This site on dTDP-4-dehydrorhamnose 3,5-epimerase from Parvibaculum sp. poses a problem of mixed chemistry. Its strands present leucine, valine and isoleucine side chains, while nearby loops carry prolines, threonines and charged groups. A binder has to cover nonpolar surface without leaving polar atoms cut off from both water and a partner.

Target sequence: MTPLASHFDSRGDLTEIFRQSWTREFQALQWNLVRSEANTLRGFHVHPRHHDYLVMVDGLMQIALKDMRPGSPTENLAVTLSLDAAIPASIAIPPGVGHGFYFPDKAIHIYSVSEYWSREEEIGCRWDDPELGISWGAPDAMLSHRDETAGTYSKMLTEYIARTERLFHENAGTAHA

The starting design is a helical minibinder of 79 residues: HRRRFPSDEDMLRQVLAAVRRGEPFTPEEILEILRRAAQGELAEKYGPADMQIILTLAIAAADPEALKRVQRAYLRKLR

Folding the sequences together gives this model.
Amino acid sequence: MTPLASHFDSRGDLTEIFRQSWTREFQALQWNLVRSEANTLRGFHVHPRHHDYLVMVDGLMQIALKDMRPGSPTENLAVTLSLDAAIPASIAIPPGVGHGFYFPDKAIHIYSVSEYWSREEEIGCRWDDPELGISWGAPDAMLSHRDETAGTYSKMLTEYIARTERLFHENAGTAHA
Amino acid sequence: HRRRFPSDEDMLRQVLAAVRRGEPFTPEEILEILRRAAQGELAEKYGPADMQIILTLAIAAADPEALKRVQRAYLRKLR
Repeated sequence: MTPLASHFDSRGDLTEIFRQSWTREFQALQWNLVRSEANTLRGFHVHPRHHDYLVMVDGLMQIALKDMRPGSPTENLAVTLSLDAAIPASIAIPPGVGHGFYFPDKAIHIYSVSEYWSREEEIGCRWDDPELGISWGAPDAMLSHRDETAGTYSKMLTEYIARTERLFHENAGTAHA
Repeated sequence: HRRRFPSDEDMLRQVLAAVRRGEPFTPEEILEILRRAAQGELAEKYGPADMQIILTLAIAAADPEALKRVQRAYLRKLR
């Protein structure tokens, strides 16, 4: 999580939310604006290839993160934290970091992706799966059909590992081209 | 704020150890940790965004409210 600088005057404020020069790890290719109704939960998801970069515009997000990457210093560490639009900050979510969002009240956030949508990037599990190890405090959250019908964390992890292994082999073949 | 980090690798080890011990950092210590995560040898090894997420996870695991206190302290410095 990175605090963002706001510049104030009598007209209001300006906060730079992203410059491409701030990172060499990803390109912000597509930006999405998301409006969430109160009591909405989105997750739990992981992406094998792309970064997400997100900022709150209005309201509060409770974000959950789990590092699913083999060999990471924080492998299997799962946490929750709050992002409040009144205290500007950004989160860049690398490939292999599982994430989900709970909105207790109406909220607006924006995020970028470093690759355009593909079905192969749609890996997830039930938000309340016991092996995920995240306590949300949101027993009656509104879910999408995809998130409501998602499987176990164990299946999510297996699929993520399998896809990262395929990407490794594809990149090795591409290096010959 | 009295902690010293002789190297960025030592900083990472101390932050990860704080998770296991439940030892909080001061807001000033967290700001220094996040600044070095964006610049320096760990940012070269992991990349700035990756290092930021690793340290965010570790700090939030040790004290879930720590990052809010840092953001408020940062906003006060900018005024």

All structures here are computed rather than measured, so every effect on binding is a prediction.

## Round 1: Leu31→Arg

Leu31→Arg, in binder helix 2, ranks lower than the starting design, which remains the incumbent. Neither side chain touches the target consistently. Binder Asp50 now lies against target Pro94 and near the like-charged Glu25, so indirect repulsion is possible, but nothing at position 31 explains the loss.

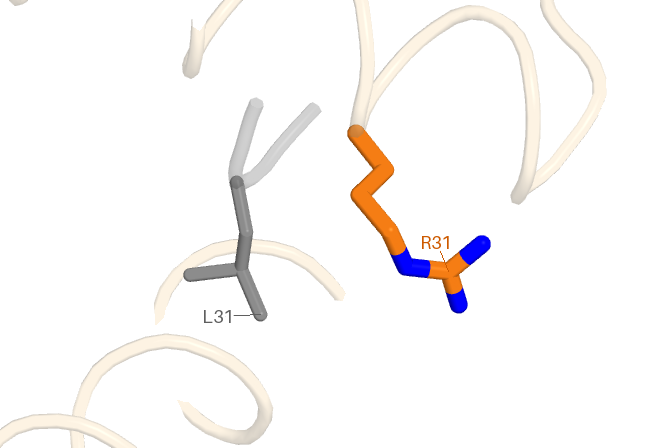
Leu31→Arg, with the old side chain gray and the new one orange; target residues, blue in other close-ups, are too distant to appear. In every panel, a dashed line is a polar contact in that particular model; a bond that most other predictions lack is treated as absent in the text.

## Round 2: Ile54→Ala and Gln71→His

Ile54→Ala in helix 4 and Gln71→His in helix 5 bring a large predicted loss. In the incumbent, Ile54 rests on target Pro73, while Gln71 meets target Met1 and Ile87 and hydrogen-bonds to the latter's backbone. The variant cannot be placed reliably, and either change could be responsible.

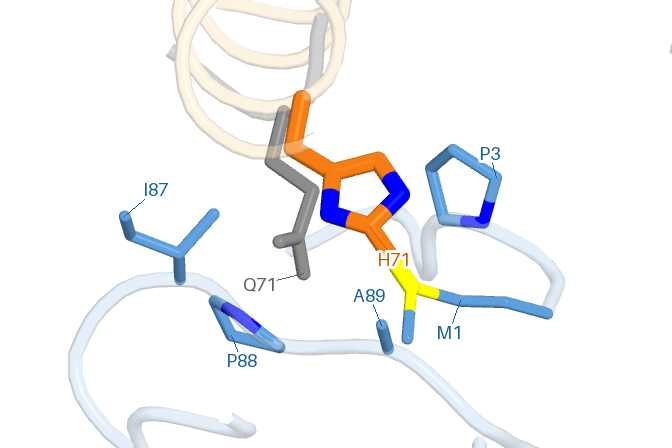
Gln71→His near target Met1, Pro3 and Ile87.

## Round 3: Ala60→Phe

Ala60→Phe, in helix 4, is predicted to strengthen binding and is kept. Alanine touches target Val79, whereas the ring reaches Leu81 on the same strand. Binder Leu67 also gains that leucine, and binder Leu57 gains target Ala78. Fuller coverage of this nonpolar strand plausibly accounts for the improvement.

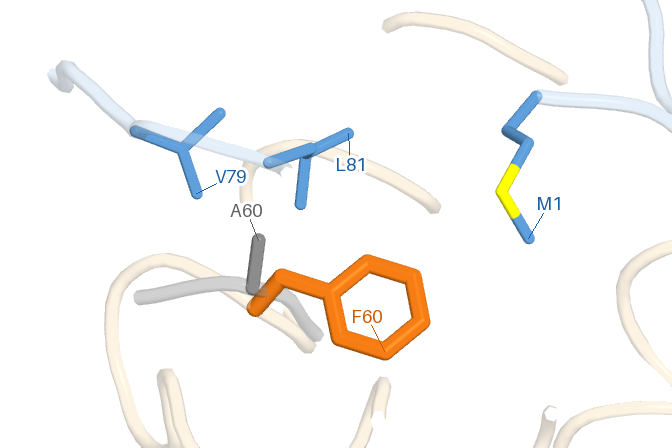
Ala60→Phe beside target Met1, Val79 and Leu81.

## Round 4: Ala49→Val and Phe60→Glu

Ala49→Val with Phe60→Glu, both in helix 4, comes out behind in the prediction. Val49 keeps the backbone hydrogen bond to target Glu25 and adds packing there and against Phe26, Ala92 and Pro94. Glu60 lies on target Val79 and Leu81. Placing charge on nonpolar surface may cost something here, but neither change is isolated, and both are dropped.

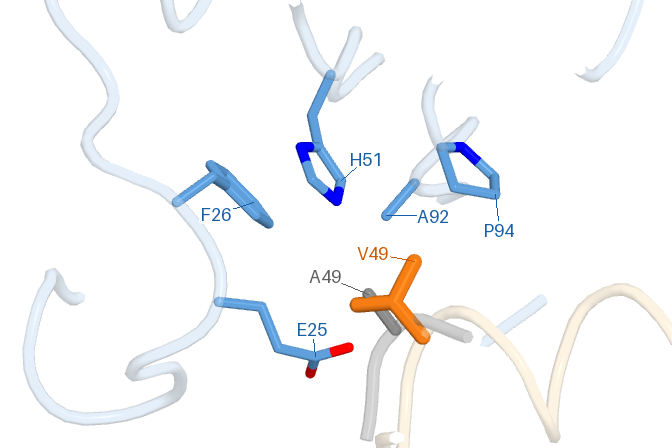
Ala49→Val among target Glu25, Phe26, Ala92 and Pro94.

## Round 5: Glu44→Arg and Phe60→Glu

Pairing Glu44→Arg in helix 3 with Phe60→Glu leaves the prediction about level, so the incumbent stays. Position 44, previously without a steady partner, forms a backbone hydrogen bond to target Arg24. Position 60 trades target Leu81 for Val79. The two effects may be small or may cancel.

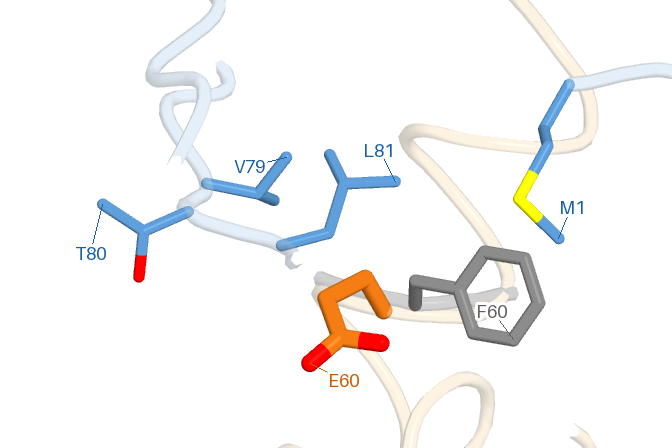
Phe60→Glu with target Met1, Val79, Thr80 and Leu81.

## Round 6: Ala49→Val and Ile54→Asn

Ala49→Val plus Ile54→Asn ranks far lower. Val49 again adds packing around target Phe26. Asn54 gives up the isoleucine's contact with target Pro73 and hydrogen-bonds to target Arg69 and Thr74 instead. Together with round 2, this suggests that position 54 needs nonpolar bulk, although both rounds include a second change.

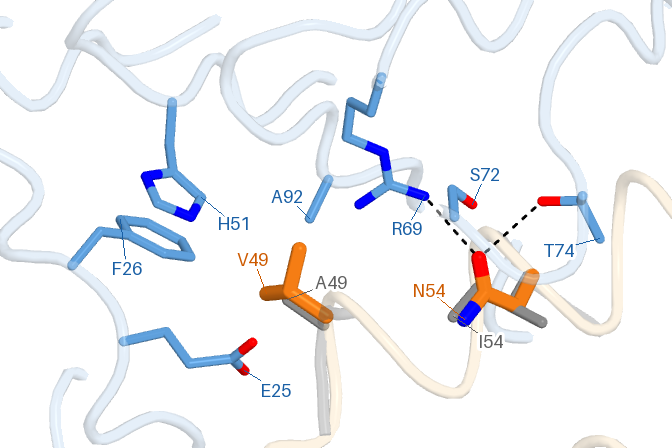
Ala49→Val and Ile54→Asn with target Glu25, Phe26, Arg69 and Thr74.

## Round 7: Ala49→Val and Gln52→Ser

Ala49→Val and Gln52→Ser, both in helix 4, roughly tie with the incumbent and are not kept. Val49 makes its extra contacts once more, while Ser52 loses the glutamine's hydrogen bond to target Thr2 and only grazes Met1 and Thr2. Added packing evidently does not guarantee a predicted gain.

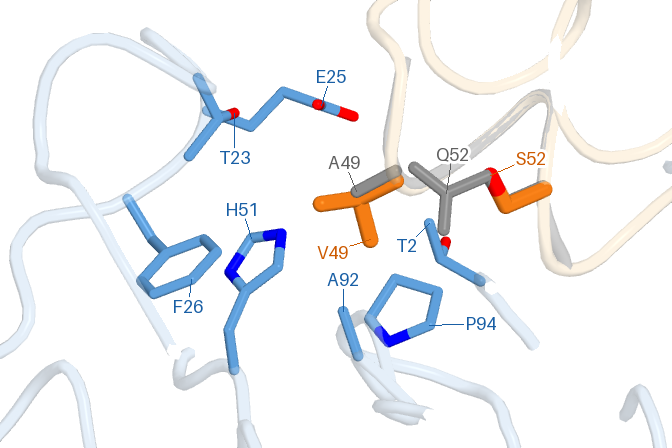
Ala49→Val and Gln52→Ser with target Thr2, Glu25, Phe26 and Pro94.

## Round 8: Glu44→Arg and Gln52→Ser

Glu44→Arg with Gln52→Ser comes out ahead in the prediction, and both join Phe60 in the incumbent. Position 44 has no lasting contact before or after. This time Ser52 retains the hydrogen bond to target Thr2 and adds one to the Met1 backbone, while binder Leu34 and Ile53 gain target Pro3 and Leu65, respectively. A short hydroxyl side chain may suit the target's amino terminus, but neither change earns the credit alone.

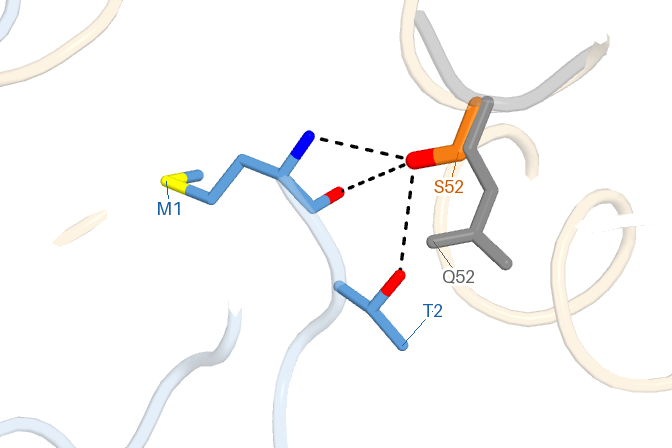
Gln52→Ser beside target Met1 and Thr2.

## Round 9: Thr56→Val

Thr56→Val, in helix 4, is predicted to weaken binding sharply. Threonine hydrogen-bonds to the backbone of target Met1. Valine, similar in size but with a methyl replacing the hydroxyl, merely brushes target Met1, Val79 and Leu81, and the packing gained in round 8 disappears. The hydroxyl probably helps seat the helix.

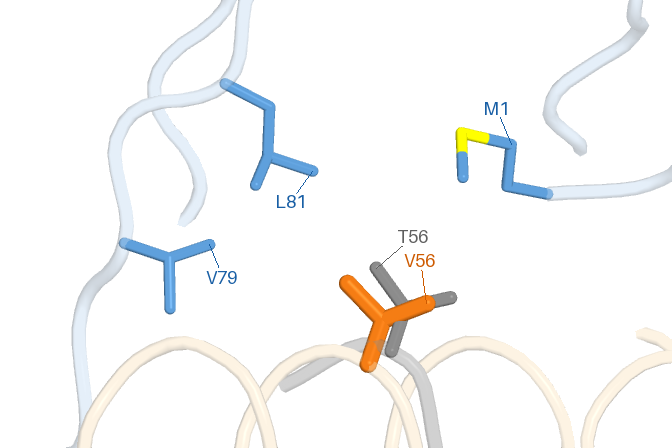
Thr56→Val near target Met1, Val79 and Leu81.

## Round 10: Leu31→Met and Leu57→Asp

A large predicted loss follows Leu31→Met with Leu57→Asp. In the incumbent, Leu31 touches target Pro3, and Leu57 in helix 4 nestles among target Leu65, Asp67, Thr74, Ala78 and Val79. The variant has no dependable bound arrangement. Burying a carboxylate beside target Asp67 is the likelier cause, though this is an inference.

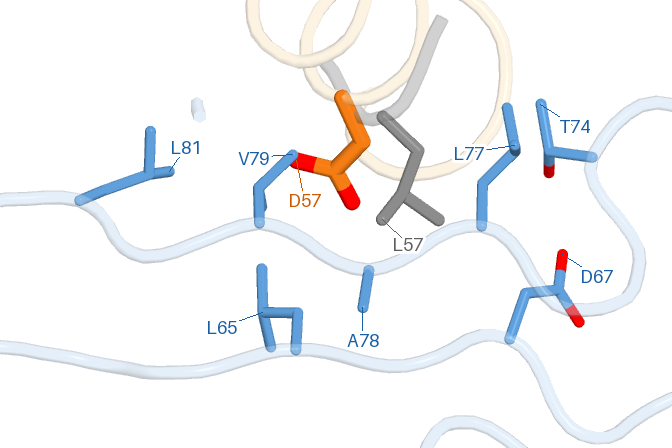
Leu57→Asp, overlaid on the earlier design's pose, among target Leu65, Asp67, Thr74 and Val79.

## Round 11: Ala61→Leu and Leu67→Val

Ala61→Leu in helix 4 and Leu67→Val in helix 5 fall far behind in the prediction. Beforehand, Ala61 sits against target Leu77, and Leu67 spans target Met1, Leu81 and Ser82. The variant's placement is uncertain, so crowding at 61 and lost reach at 67 remain conjectures.

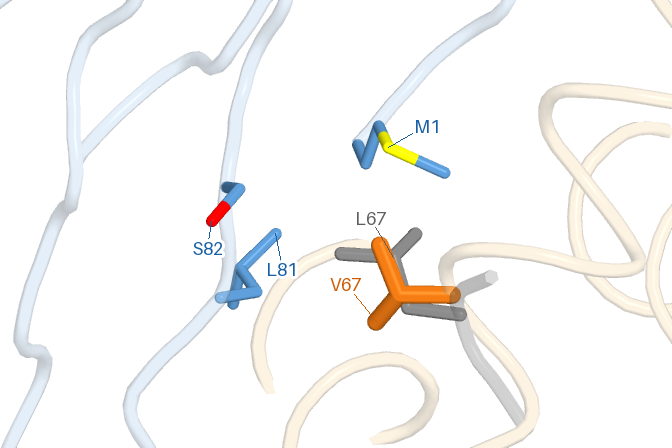
Leu67→Val with target Met1, Leu81 and Ser82.

## Round 12: Phe60→Glu and Tyr74→Leu

Phe60→Glu with Tyr74→Leu yields a predicted gain and becomes the incumbent. In helix 5, Leu74 keeps target Ile87 but gives up the tyrosine's contact with Pro3 and its hydrogen bond to the Leu4 backbone. Position 60 moves from target Met1 and Leu81 to Val79. In helix 1, binder Leu16 and Val19 now reach target Pro73 and Leu77, hinting at a favorable resettling. Since Glu60 also appears in a losing pair and a level pair, its value may depend on context.

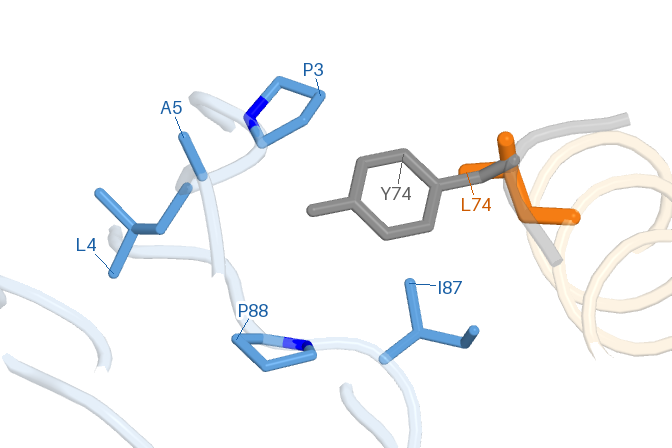
Tyr74→Leu near target Pro3, Leu4 and Ile87.

## Round 13: Gly47→Lys and Asp50→Arg

With Gly47→Lys and Asp50→Arg, the design ranks far lower. Gly47, in the loop before helix 4, only skims target Glu25. Asp50 makes a backbone hydrogen bond to that residue and a salt bridge with target Arg69. No reliable complex emerges for the variant. Reversing the charge at 50 plausibly turns attraction into repulsion, but the lysine may contribute too.

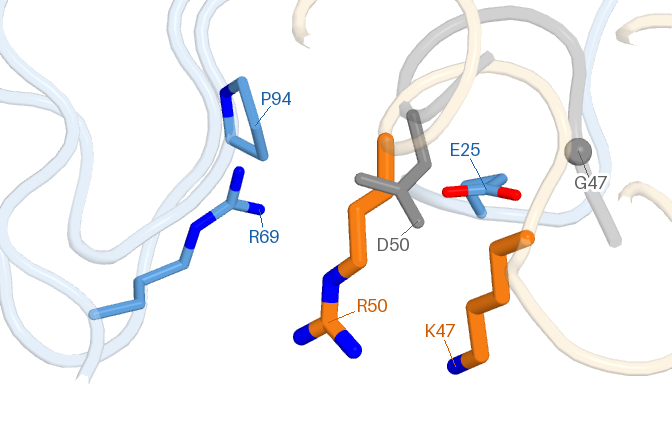
Asp50→Arg and Gly47→Lys with target Glu25, Arg69 and Pro94.

## Round 14: Leu78→Ile

Leu78→Ile, in helix 5, makes no appreciable difference to the prediction and is not kept. A glancing contact with target Ile87 becomes an equally faint one with target Phe8, consistent with a peripheral position.

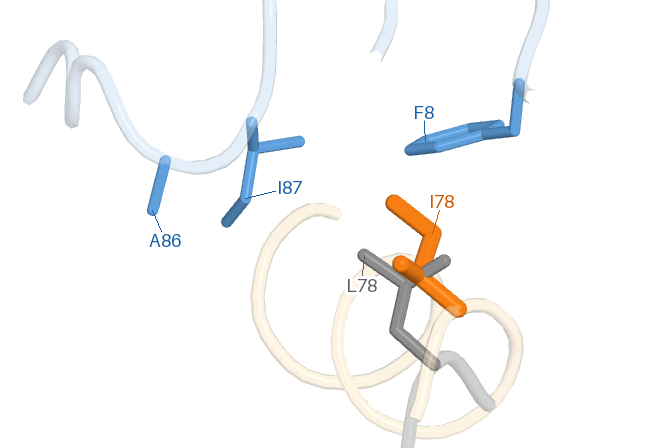
Leu78→Ile near target Phe8, Ala86 and Ile87.

## Round 15: Gly47→Lys and Leu75→Ile

Gly47→Lys with Leu75→Ile is predicted to weaken binding greatly. Lys47 now leans on target Glu25, and position 75 in helix 5 keeps target Ile87, but binder Leu16, Val19 and Leu34 lose their packing. Both Lys47 variants fare badly, so the loop may need glycine's backbone freedom, although a cost from isoleucine's branching cannot be excluded.

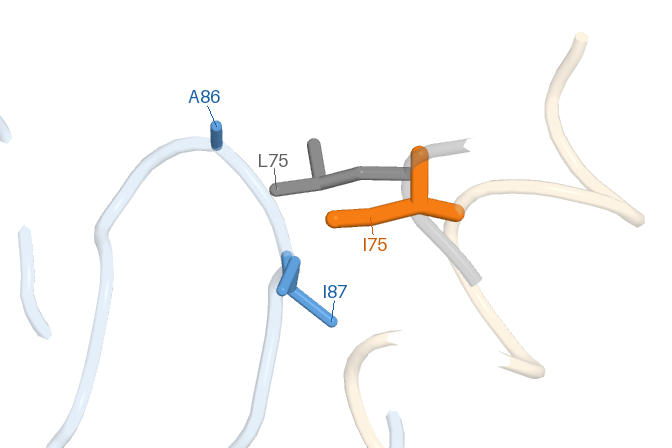
Leu75→Ile beside target Ala86 and Ile87.

## What the target wants

The best design is the incumbent from round 12, carrying Glu44→Arg, Gln52→Ser, Ala60→Glu and Tyr74→Leu. It ranks far higher than the start, and its interface is predicted with confidence.

Final sequence: HRRRFPSDEDMLRQVLAAVRRGEPFTPEEILEILRRAAQGELARKYGPADMSIILTLAIEAADPEALKRVQRALLRKLR

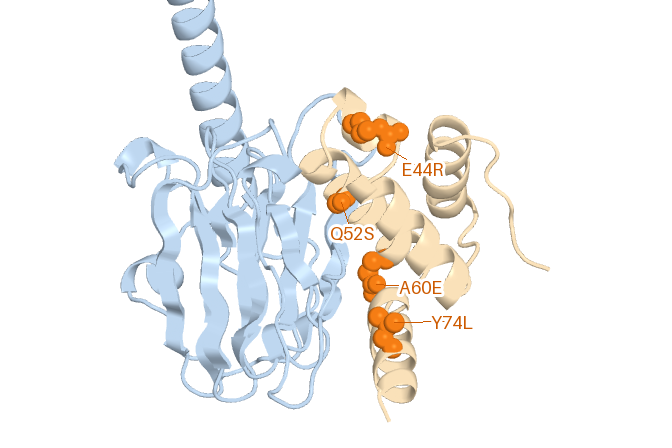
The final complex, with the target pale blue, the binder pale orange and side chains that differ from the start as orange spheres.

The predictions favor an interface built on binder helix 4. Its nonpolar face sets Ile53 against target Leu65, Pro94 and Val97, Ile54 against target Pro73, Leu57 against target Leu65 and Val79, and a small Ala61 against target Leu77. Its polar groups have specific partners: Asp50 pairs with target Arg69, and the hydroxyls of Ser52 and Thr56 meet the target's amino terminus, with Thr56 the most directly supported.

Around this core, the favored design uses aliphatic side chains at binder positions 16, 19, 34, 67, 74 and 75, plus Gln71 for a hydrogen bond to the target backbone. Position 60 accepts phenylalanine or, alongside Leu74, glutamate. The predictions argue against losing the hydroxyl at 56 or placing arginine at 31. Less directly, from paired changes, they disfavor a small or polar residue at 54, an acid at 57, positive charge at 47 or 50, and enlarging 61 while shortening 67.